Biochemist: Which surface of the target, a MoaF-like domain-containing protein from Collimonas, does this nanobody cover?

The target sequence is: MQASAQEAAQTMAPAAVSDSAVGPSAADFPAAGKAVEVVFGDAIIDLNFRDLNTLSIYCRSGIFKGITETVQYTAVKIRPQVYMVYWHEPDSKLNVVHVEDFEHGTVHTNVAYPDGKFVHFKGSIKIVGNAK

The starting nanobody is: QVQLQESGGGLVQAGGSLRLSCAASGSIFDLFFVGWYRQAPGKEREQVAGILDSGLTFYADSVKGRFTISRDNDTVYLQMNSLKPEDTAVYYCAALEDPEDIFFSHDIYWGQGTQVTVSS

A model of the two together, with the target as the first chain:
Amino acid sequence: MQASAQEAAQTMAPAAVSDSAVGPSAADFPAAGKAVEVVFGDAIIDLNFRDLNTLSIYCRSGIFKGITETVQYTAVKIRPQVYMVYWHEPDSKLNVVHVEDFEHGTVHTNVAYPDGKFVHFKGSIKIVGNAK
Amino acid sequence: QVQLQESGGGLVQAGGSLRLSCAASGSIFDLFFVGWYRQAPGKEREQVAGILDSGLTFYADSVKGRFTISRDNDTVYLQMNSLKPEDTAVYYCAALEDPEDIFFSHDIYWGQGTQVTVSS
Repeated sequence: MQASAQEAAQTMAPAAVSDSAVGPSAADFPAAGKAVEVVFGDAIIDLNFRDLNTLSIYCRSGIFKGITETVQYTAVKIRPQVYMVYWHEPDSKLNVVHVEDFEHGTVHTNVAYPDGKFVHFKGSIKIVGNAK
Repeated sequence: QVQLQESGGGLVQAGGSLRLSCAASGSIFDLFFVGWYRQAPGKEREQVAGILDSGLTFYADSVKGRFTISRDNDTVYLQMNSLKPEDTAVYYCAALEDPEDIFFSHDIYWGQGTQVTVSS
């Protein structure tokens, strides 16, 4: 009994935390394998969640129109239909956290810049098809 | 309120160089982002390079290693080396004052553009 408790505690210890990717995405993430549209102001962004780890981002409008970036993401279930989805963008050096509410079709984007600037905005989200 | 004026375009043979300038009406360091964009006839505008107020720079894959963005107090530069015919376009300078402006096209300040023509 004591060995089982110690093994459980040791297995729960964070082994790969440093600068590695976060843990695996929730298997029930509704957007896994899906194409998602998000809108912030008049900026339209396509989020292609190719699988449980890979996201391709395409800016359809705005100052970054035509920009594509492919990132490793993690989706954490907050409650049914509500997920915290986050990633690091290796090209732009941005860190992004979304709170994606598929029940109400809302998304909060939180963007942290390398110099410490921080932006939040509320937009809309919808699943529009299968990811390609 | 922010006024941007590009200069330095022209005709150059493939393999040549040009340096574009974008003069701003105020301090470049008061702007969150300044970037260079280009639009060839019949094509969509694309980002070429950008610089944040922090000094962090970005480049389109098609220009990496050939183009360099830099700045001083009131001017942003684009040094374009090893030019190719496919670099032919009108080049625009654009700026955002604040990080939140990235979501609103009406908050983008644009210059009027300068033509770059690269002959083969």

Structural biologist: It covers several strands and their adjoining loops. The target offers hydrophobic side chains there, including F40, I63, F64 and F121, alongside charged ones such as D42, K65 and K117. Numbering runs sequentially along each chain, without an antibody scheme. All structures and effects on binding are computed predictions, not measurements.

Biochemist: Each trial is compared with the parent sequence, the best design up to that point. What happens with F32→L/A94→P?

Structural biologist: F32 in CDR1 rests against target Y113 and K117, while A94 at the base of CDR3 grazes target I63. The variant ranks lower and cannot be placed reliably on the target. Either the lost ring or a backbone strained by proline could be responsible.

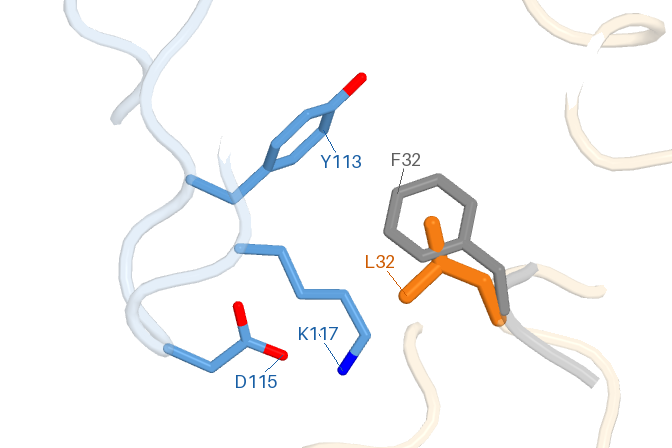
F32→L overlaid on the parent pose near target Y113, D115 and K117, with the old side chain gray, the new one orange and target residues blue. Dashes in these pictures mark polar contacts in a single prediction; the description keeps to bonds found in a majority of the models.

Biochemist: What about L56→R/I102→Y?

Structural biologist: L56 in CDR2 touches target K93 and P114, and I102 in CDR3 touches target F64. This pair is expected to make a weaker binder. No dependable arrangement emerges, so repulsion between the arginine and target K93 is only a guess.

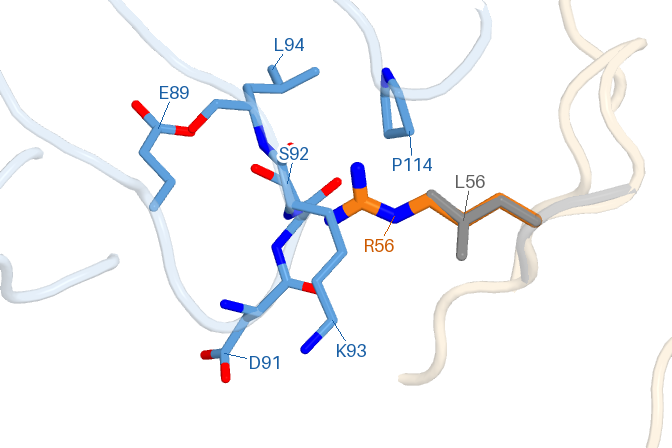
L56→R overlaid on the parent pose near target E89, K93 and P114.

Biochemist: And I102→F alone, at that contact with target F64?

Structural biologist: It ranks about level, so the parent sequence stays. The ring keeps that contact and reaches target A43 and I45, but elsewhere some contacts form while others go, including binder F32 against target K117. The gains and losses may cancel.

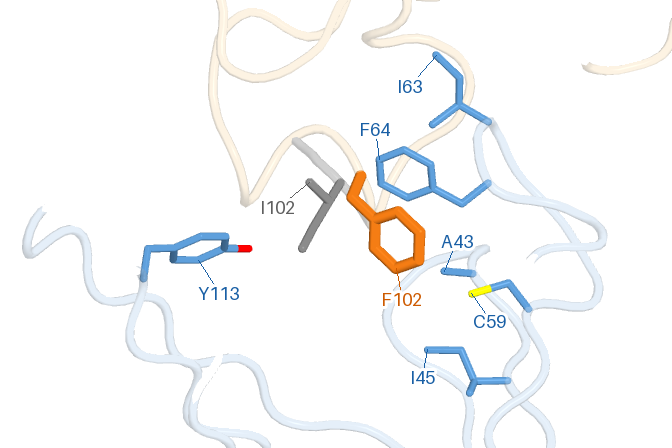
I102→F among target A43, I45 and F64.

Biochemist: How does L52→F/D53→L/F104→P fare?

Structural biologist: In CDR2, L52 brushes target Y113, and D53 forms a salt bridge with target K117 while lying near the like-charged D115. F104 in CDR3 covers target G41 and F121. The trial ranks lower, without a trustworthy pose. Proline might distort CDR3, but the three effects cannot be separated.

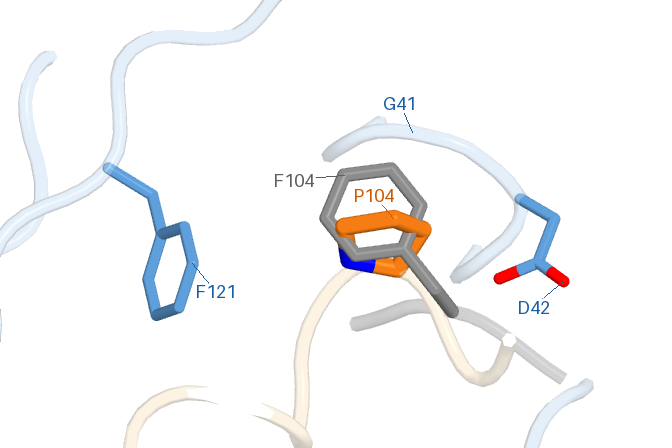
F104→P beside target G41, D42 and F121.

Biochemist: What comes of L52→Q/S105→T?

Structural biologist: L52 has that faint contact with target Y113, and S105 in CDR3 hydrogen-bonds to target D42 through backbone and side chain. The ranking is essentially unchanged, and neither mutation is kept. Glutamine remains marginal, while threonine preserves the bonds to target D42, probably because it also carries a hydroxyl.

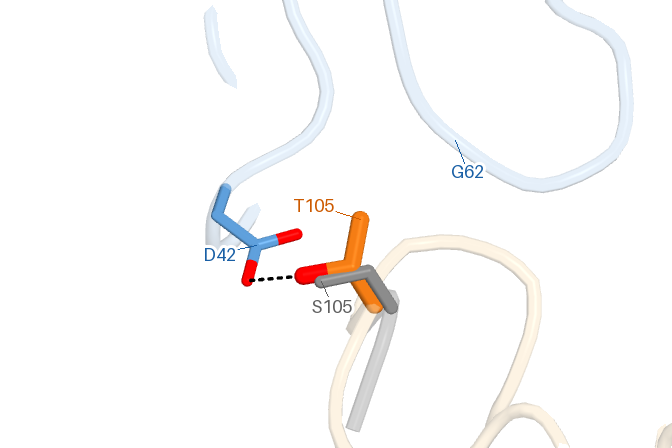
S105→T beside target D42 and G62.

Biochemist: And F33→Q/F104→A/S105→G?

Structural biologist: F33 in CDR1 lies on target I63 and F64, F104 on target G41 and F121, and S105 bonds to target D42. A much weaker binder is expected, with no reliable placement. Removing two rings and a hydroxyl together plausibly strips away too much support.

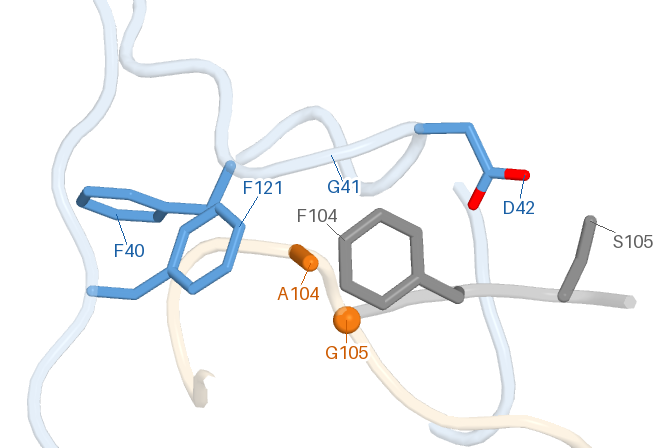
F104→A/S105→G overlaid on the parent pose near target G41, D42 and F121.

Biochemist: What does F33→Y/F103→S/I108→K do?

Structural biologist: F33 and CDR3's I108 both touch target I63. F103, also in CDR3, sits against target F40 and F121, its backbone bonded to that of target D42 and A43. The variant ranks lower, and its pose is uncertain. Serine and lysine may suit these hydrophobic sites poorly, though no mutation is isolated.

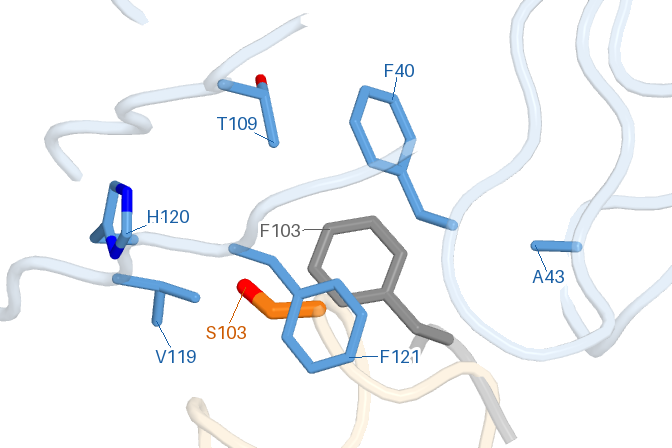
F103→S overlaid on the parent pose near target F40, A43 and F121.

Biochemist: How about L52→F/E100→N?

Structural biologist: L52 only skims target Y113, and E100 in CDR3 leans on target V119. This design ranks higher and becomes the parent sequence. F52 packs against target F64 and Y113, N100 makes only glancing contacts, and binder F103 adds packing with target A43 and T109. The larger ring at 52 probably fills space between the target's aromatics, although removing the glutamate may contribute. The earlier setback involving F52 may therefore reflect its companion mutations.

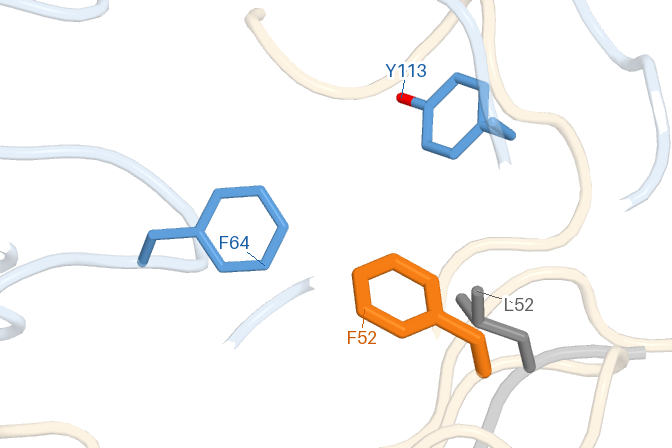
L52→F beside target F64 and Y113.

Biochemist: What follows from S54→T/L56→G/F58→K, all in CDR2?

Structural biologist: In this parent sequence, S54 touches target D115, L56 touches target S92 and K93, and F58 lies on target F64 and I67. The variant is expected to be a stronger binder, and all three mutations carry forward. K58 retains the packing and adds salt bridges to target E69 and E89. Lysine seems well suited, since its hydrocarbon stem can cross hydrophobic residues while its charged tip reaches the acids. T54 adds target P114, and binder T57 gains backbone hydrogen bonds with target D91 and S92, perhaps because glycine next door permits a closer approach.

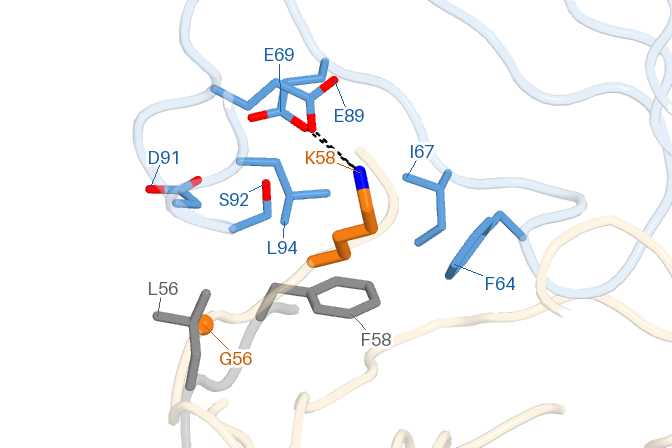
F58→K/L56→G near target F64, I67, E69, E89 and S92.

Biochemist: What about D53→G?

Structural biologist: D53 still pairs with target K117 near target D115. The ranking hardly moves, and aspartate stays. Glycine makes no lasting contact, so losing an attraction may be offset by relieving a repulsion.

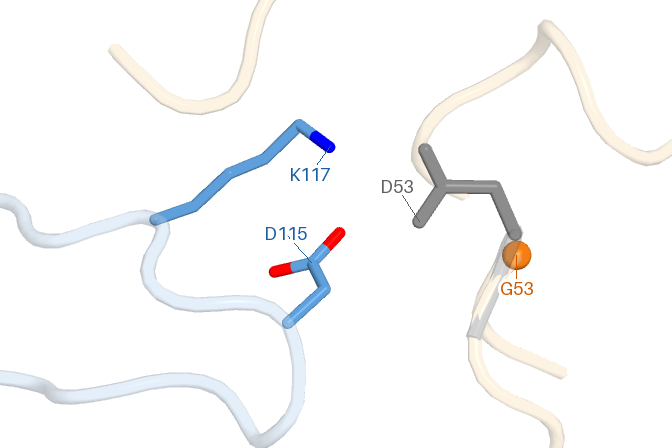
D53→G beside target D115 and K117.

Biochemist: And Y59→S?

Structural biologist: Y59 in CDR2 just reaches target I67 and T68. Serine ranks higher and joins the parent sequence. Its backbone now hydrogen-bonds to the backbone of target T68, suggesting that a smaller side chain lets the two main chains meet.

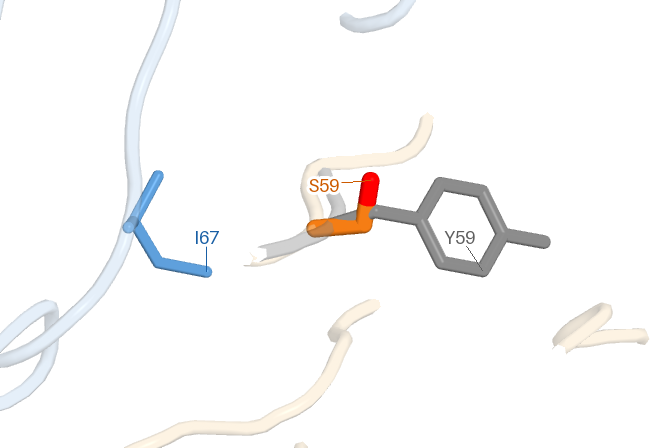
Y59→S beside target I67.

Biochemist: How does F32→Y/N100→S/F103→K turn out?

Structural biologist: F32 rests on target Y113 and K117, N100 grazes target V119 and F121, and F103 nestles among target F40, A43, T109 and F121. The variant ranks far lower, with no convincing pose. Burying a lysine in that largely hydrophobic pocket is a likely cost, though the other mutations could matter.

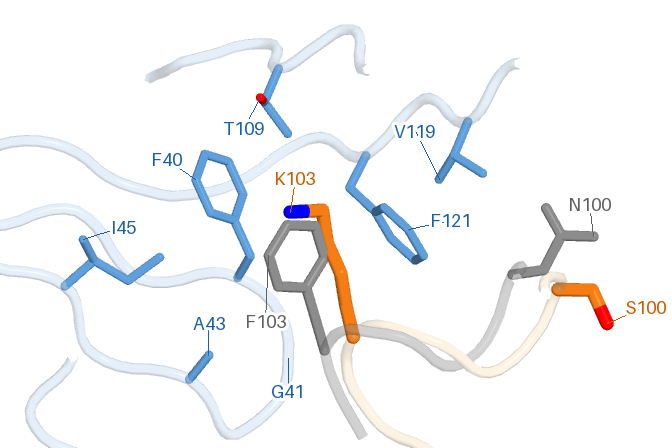
F103→K/N100→S overlaid on the parent pose near target F40, A43, T109 and F121.

Biochemist: What happens with K58→E/N100→F?

Structural biologist: K58 bridges target E69 and E89, while N100 sits loosely by target V119 and F121. This is expected to be a far weaker binder. E58 still touches target F64 and I67, and F100 meets target F121, but the salt bridges disappear. An acid facing two acids probably explains much of the drop.

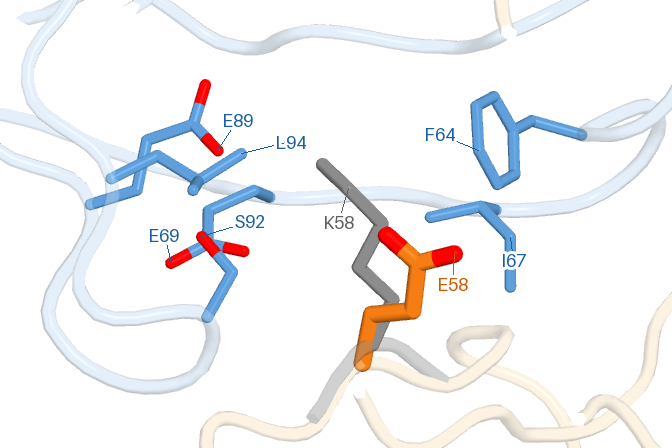
K58→E near target F64, I67, E69 and E89.

Biochemist: And D53→Q/F103→W/S105→A?

Structural biologist: D53 pairs with target K117, F103 fills the pocket, and both F103 and S105 hydrogen-bond to target D42. The trial ranks much lower. The nanobody shifts: W103 still reaches target F40 and F121, but its backbone bonds to target S61 and G62. The bonds to target D42 and the salt bridge from 53 are gone. A bulkier ring and a missing hydroxyl may together displace the loop.

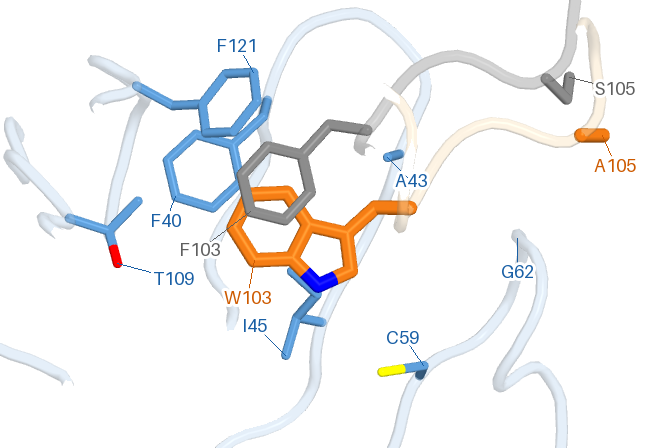
F103→W/S105→A near target F40, I45, G62 and F121.

Biochemist: What about D53→P/F103→I?

Structural biologist: These replace the same partner of target K117 and the same pocket residue. A much weaker binder is predicted. P53 has no stable contact, and I103 keeps only target F121, losing the backbone bond to target D42. Isoleucine probably underfills the pocket. Proline may also disturb CDR2, even though glycine is tolerated there.

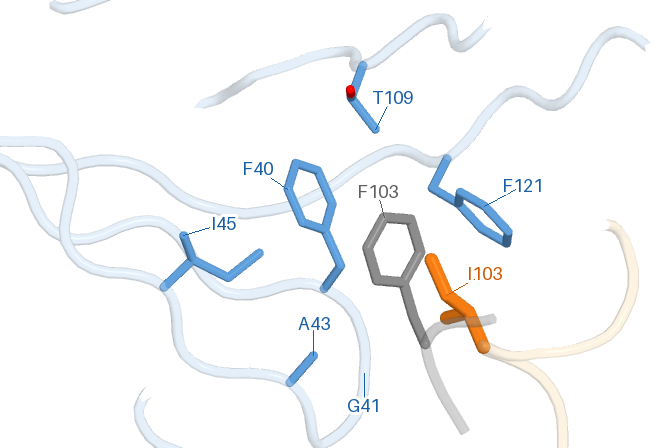
F103→I among target F40, A43, T109 and F121.

Biochemist: How does I102→P fare?

Structural biologist: I102 now makes only light contact with target I63, F64, Y113, V119 and F121. The mutation ranks far lower. Proline packs against target F64 and F121, yet distant contacts vanish, including binder K58 with target I67 and the bond from binder S59 to target T68. Since phenylalanine is tolerated here in an earlier parent sequence, the trouble is probably proline's constrained backbone altering how the nanobody sits.

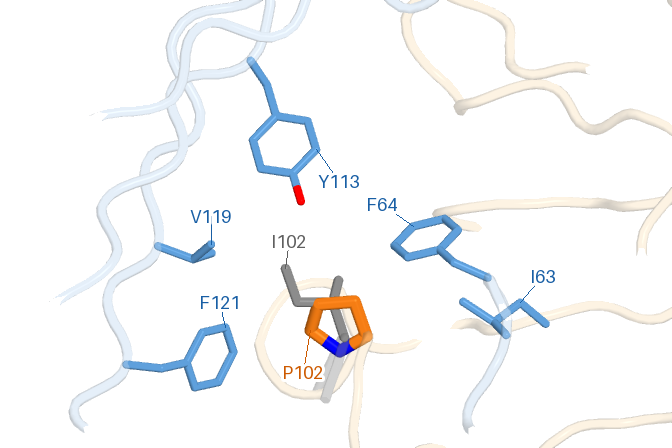
I102→P near target F64, Y113 and F121.

Biochemist: What does N100→L/F103→Y do?

Structural biologist: N100 lies at the edge of target V119 and F121, and F103 occupies its pocket by target F40. Expected binding is much weaker. The pose moves, with L100 on target V111 and F121, and Y103 against target I45 and C59, hydrogen-bonded to target E89. The added hydroxyl may draw the ring away toward a polar partner, though leucine could share the blame.

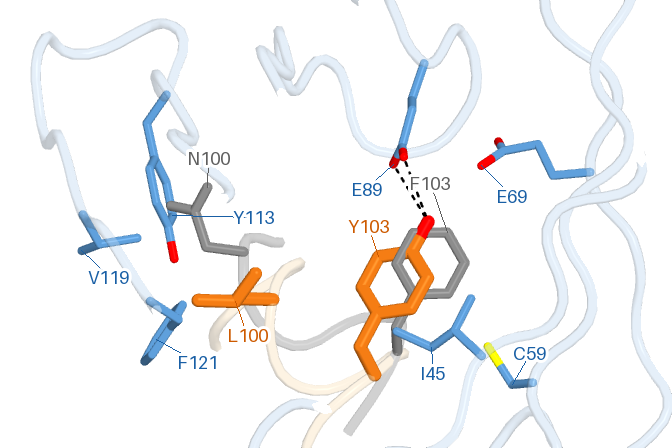
F103→Y/N100→L near target I45, C59, E89 and F121, with the old binder overlaid on the new pose.

Biochemist: And F33→L/F104→N/I108→L?

Structural biologist: F33 touches target F64, F104 covers target G41 and F121, and I108 touches target I63. The combination ranks higher and is kept. Both leucines preserve their positions' contacts, N104 only brushes target D42 and I63, and binder S105 gains packing against target I63. The contacts do not clearly explain the gain, but the ring at 104 appears dispensable in this setting.

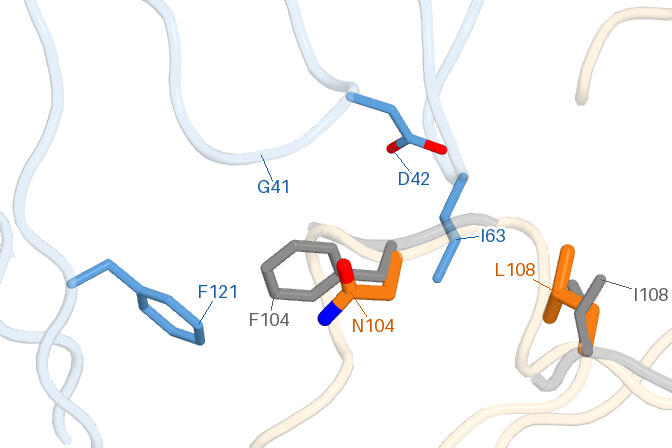
F104→N/I108→L near target G41, D42, I63 and F121.

Biochemist: Which design ranks highest overall?

Structural biologist: That one, carrying F33→L/L52→F/S54→T/L56→G/F58→K/Y59→S/E100→N/F104→N/I108→L. It is expected to be a far stronger binder than the starting nanobody, and its interface is predicted with confidence.

Its sequence is: QVQLQESGGGLVQAGGSLRLSCAASGSIFDLFLVGWYRQAPGKEREQVAGIFDTGGTKSADSVKGRFTISRDNDTVYLQMNSLKPEDTAVYYCAALEDPNDIFNSHDLYWGQGTQVTVSS

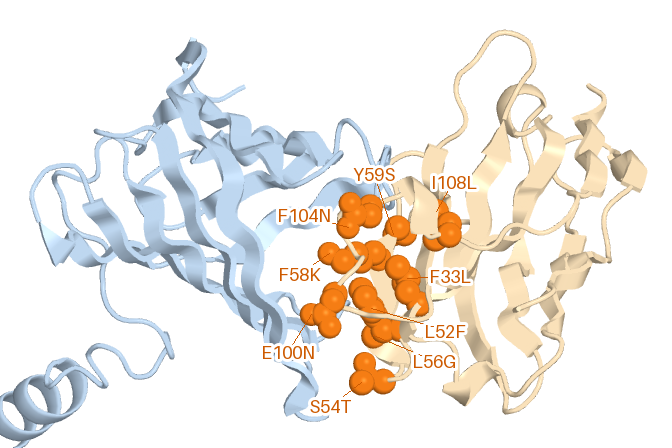
The final complex, with the target pale blue, the binder pale orange and side chains that differ from the start as orange spheres.

Biochemist: So what does this target want from a binder?

Structural biologist: In CDR3, the predictions favor phenylalanine at 103, in the pocket of target F40, A43, T109 and F121, and serine or threonine at 105 to bond with target D42. Every replacement of F103 ranks lower, although each comes with other mutations.

In CDR2, they favor an aromatic ring at 52 against target F64 and Y113, and lysine at 58 facing target E69 and E89. Small residues at 56 and 59 accompany backbone pairing with target D91, S92 and T68, though only the mutation at 59 is tested alone. Hydrophobic residues at binder 33, 96 and 108 cover target I63 and F64, while framework E44 pairs with target K65.

Binder 53 can do without its charge, and asparagine is acceptable at 100 and 104. The predictions argue against proline at 102, an acid at 58, and anything smaller, bulkier or more polar than phenylalanine at 103.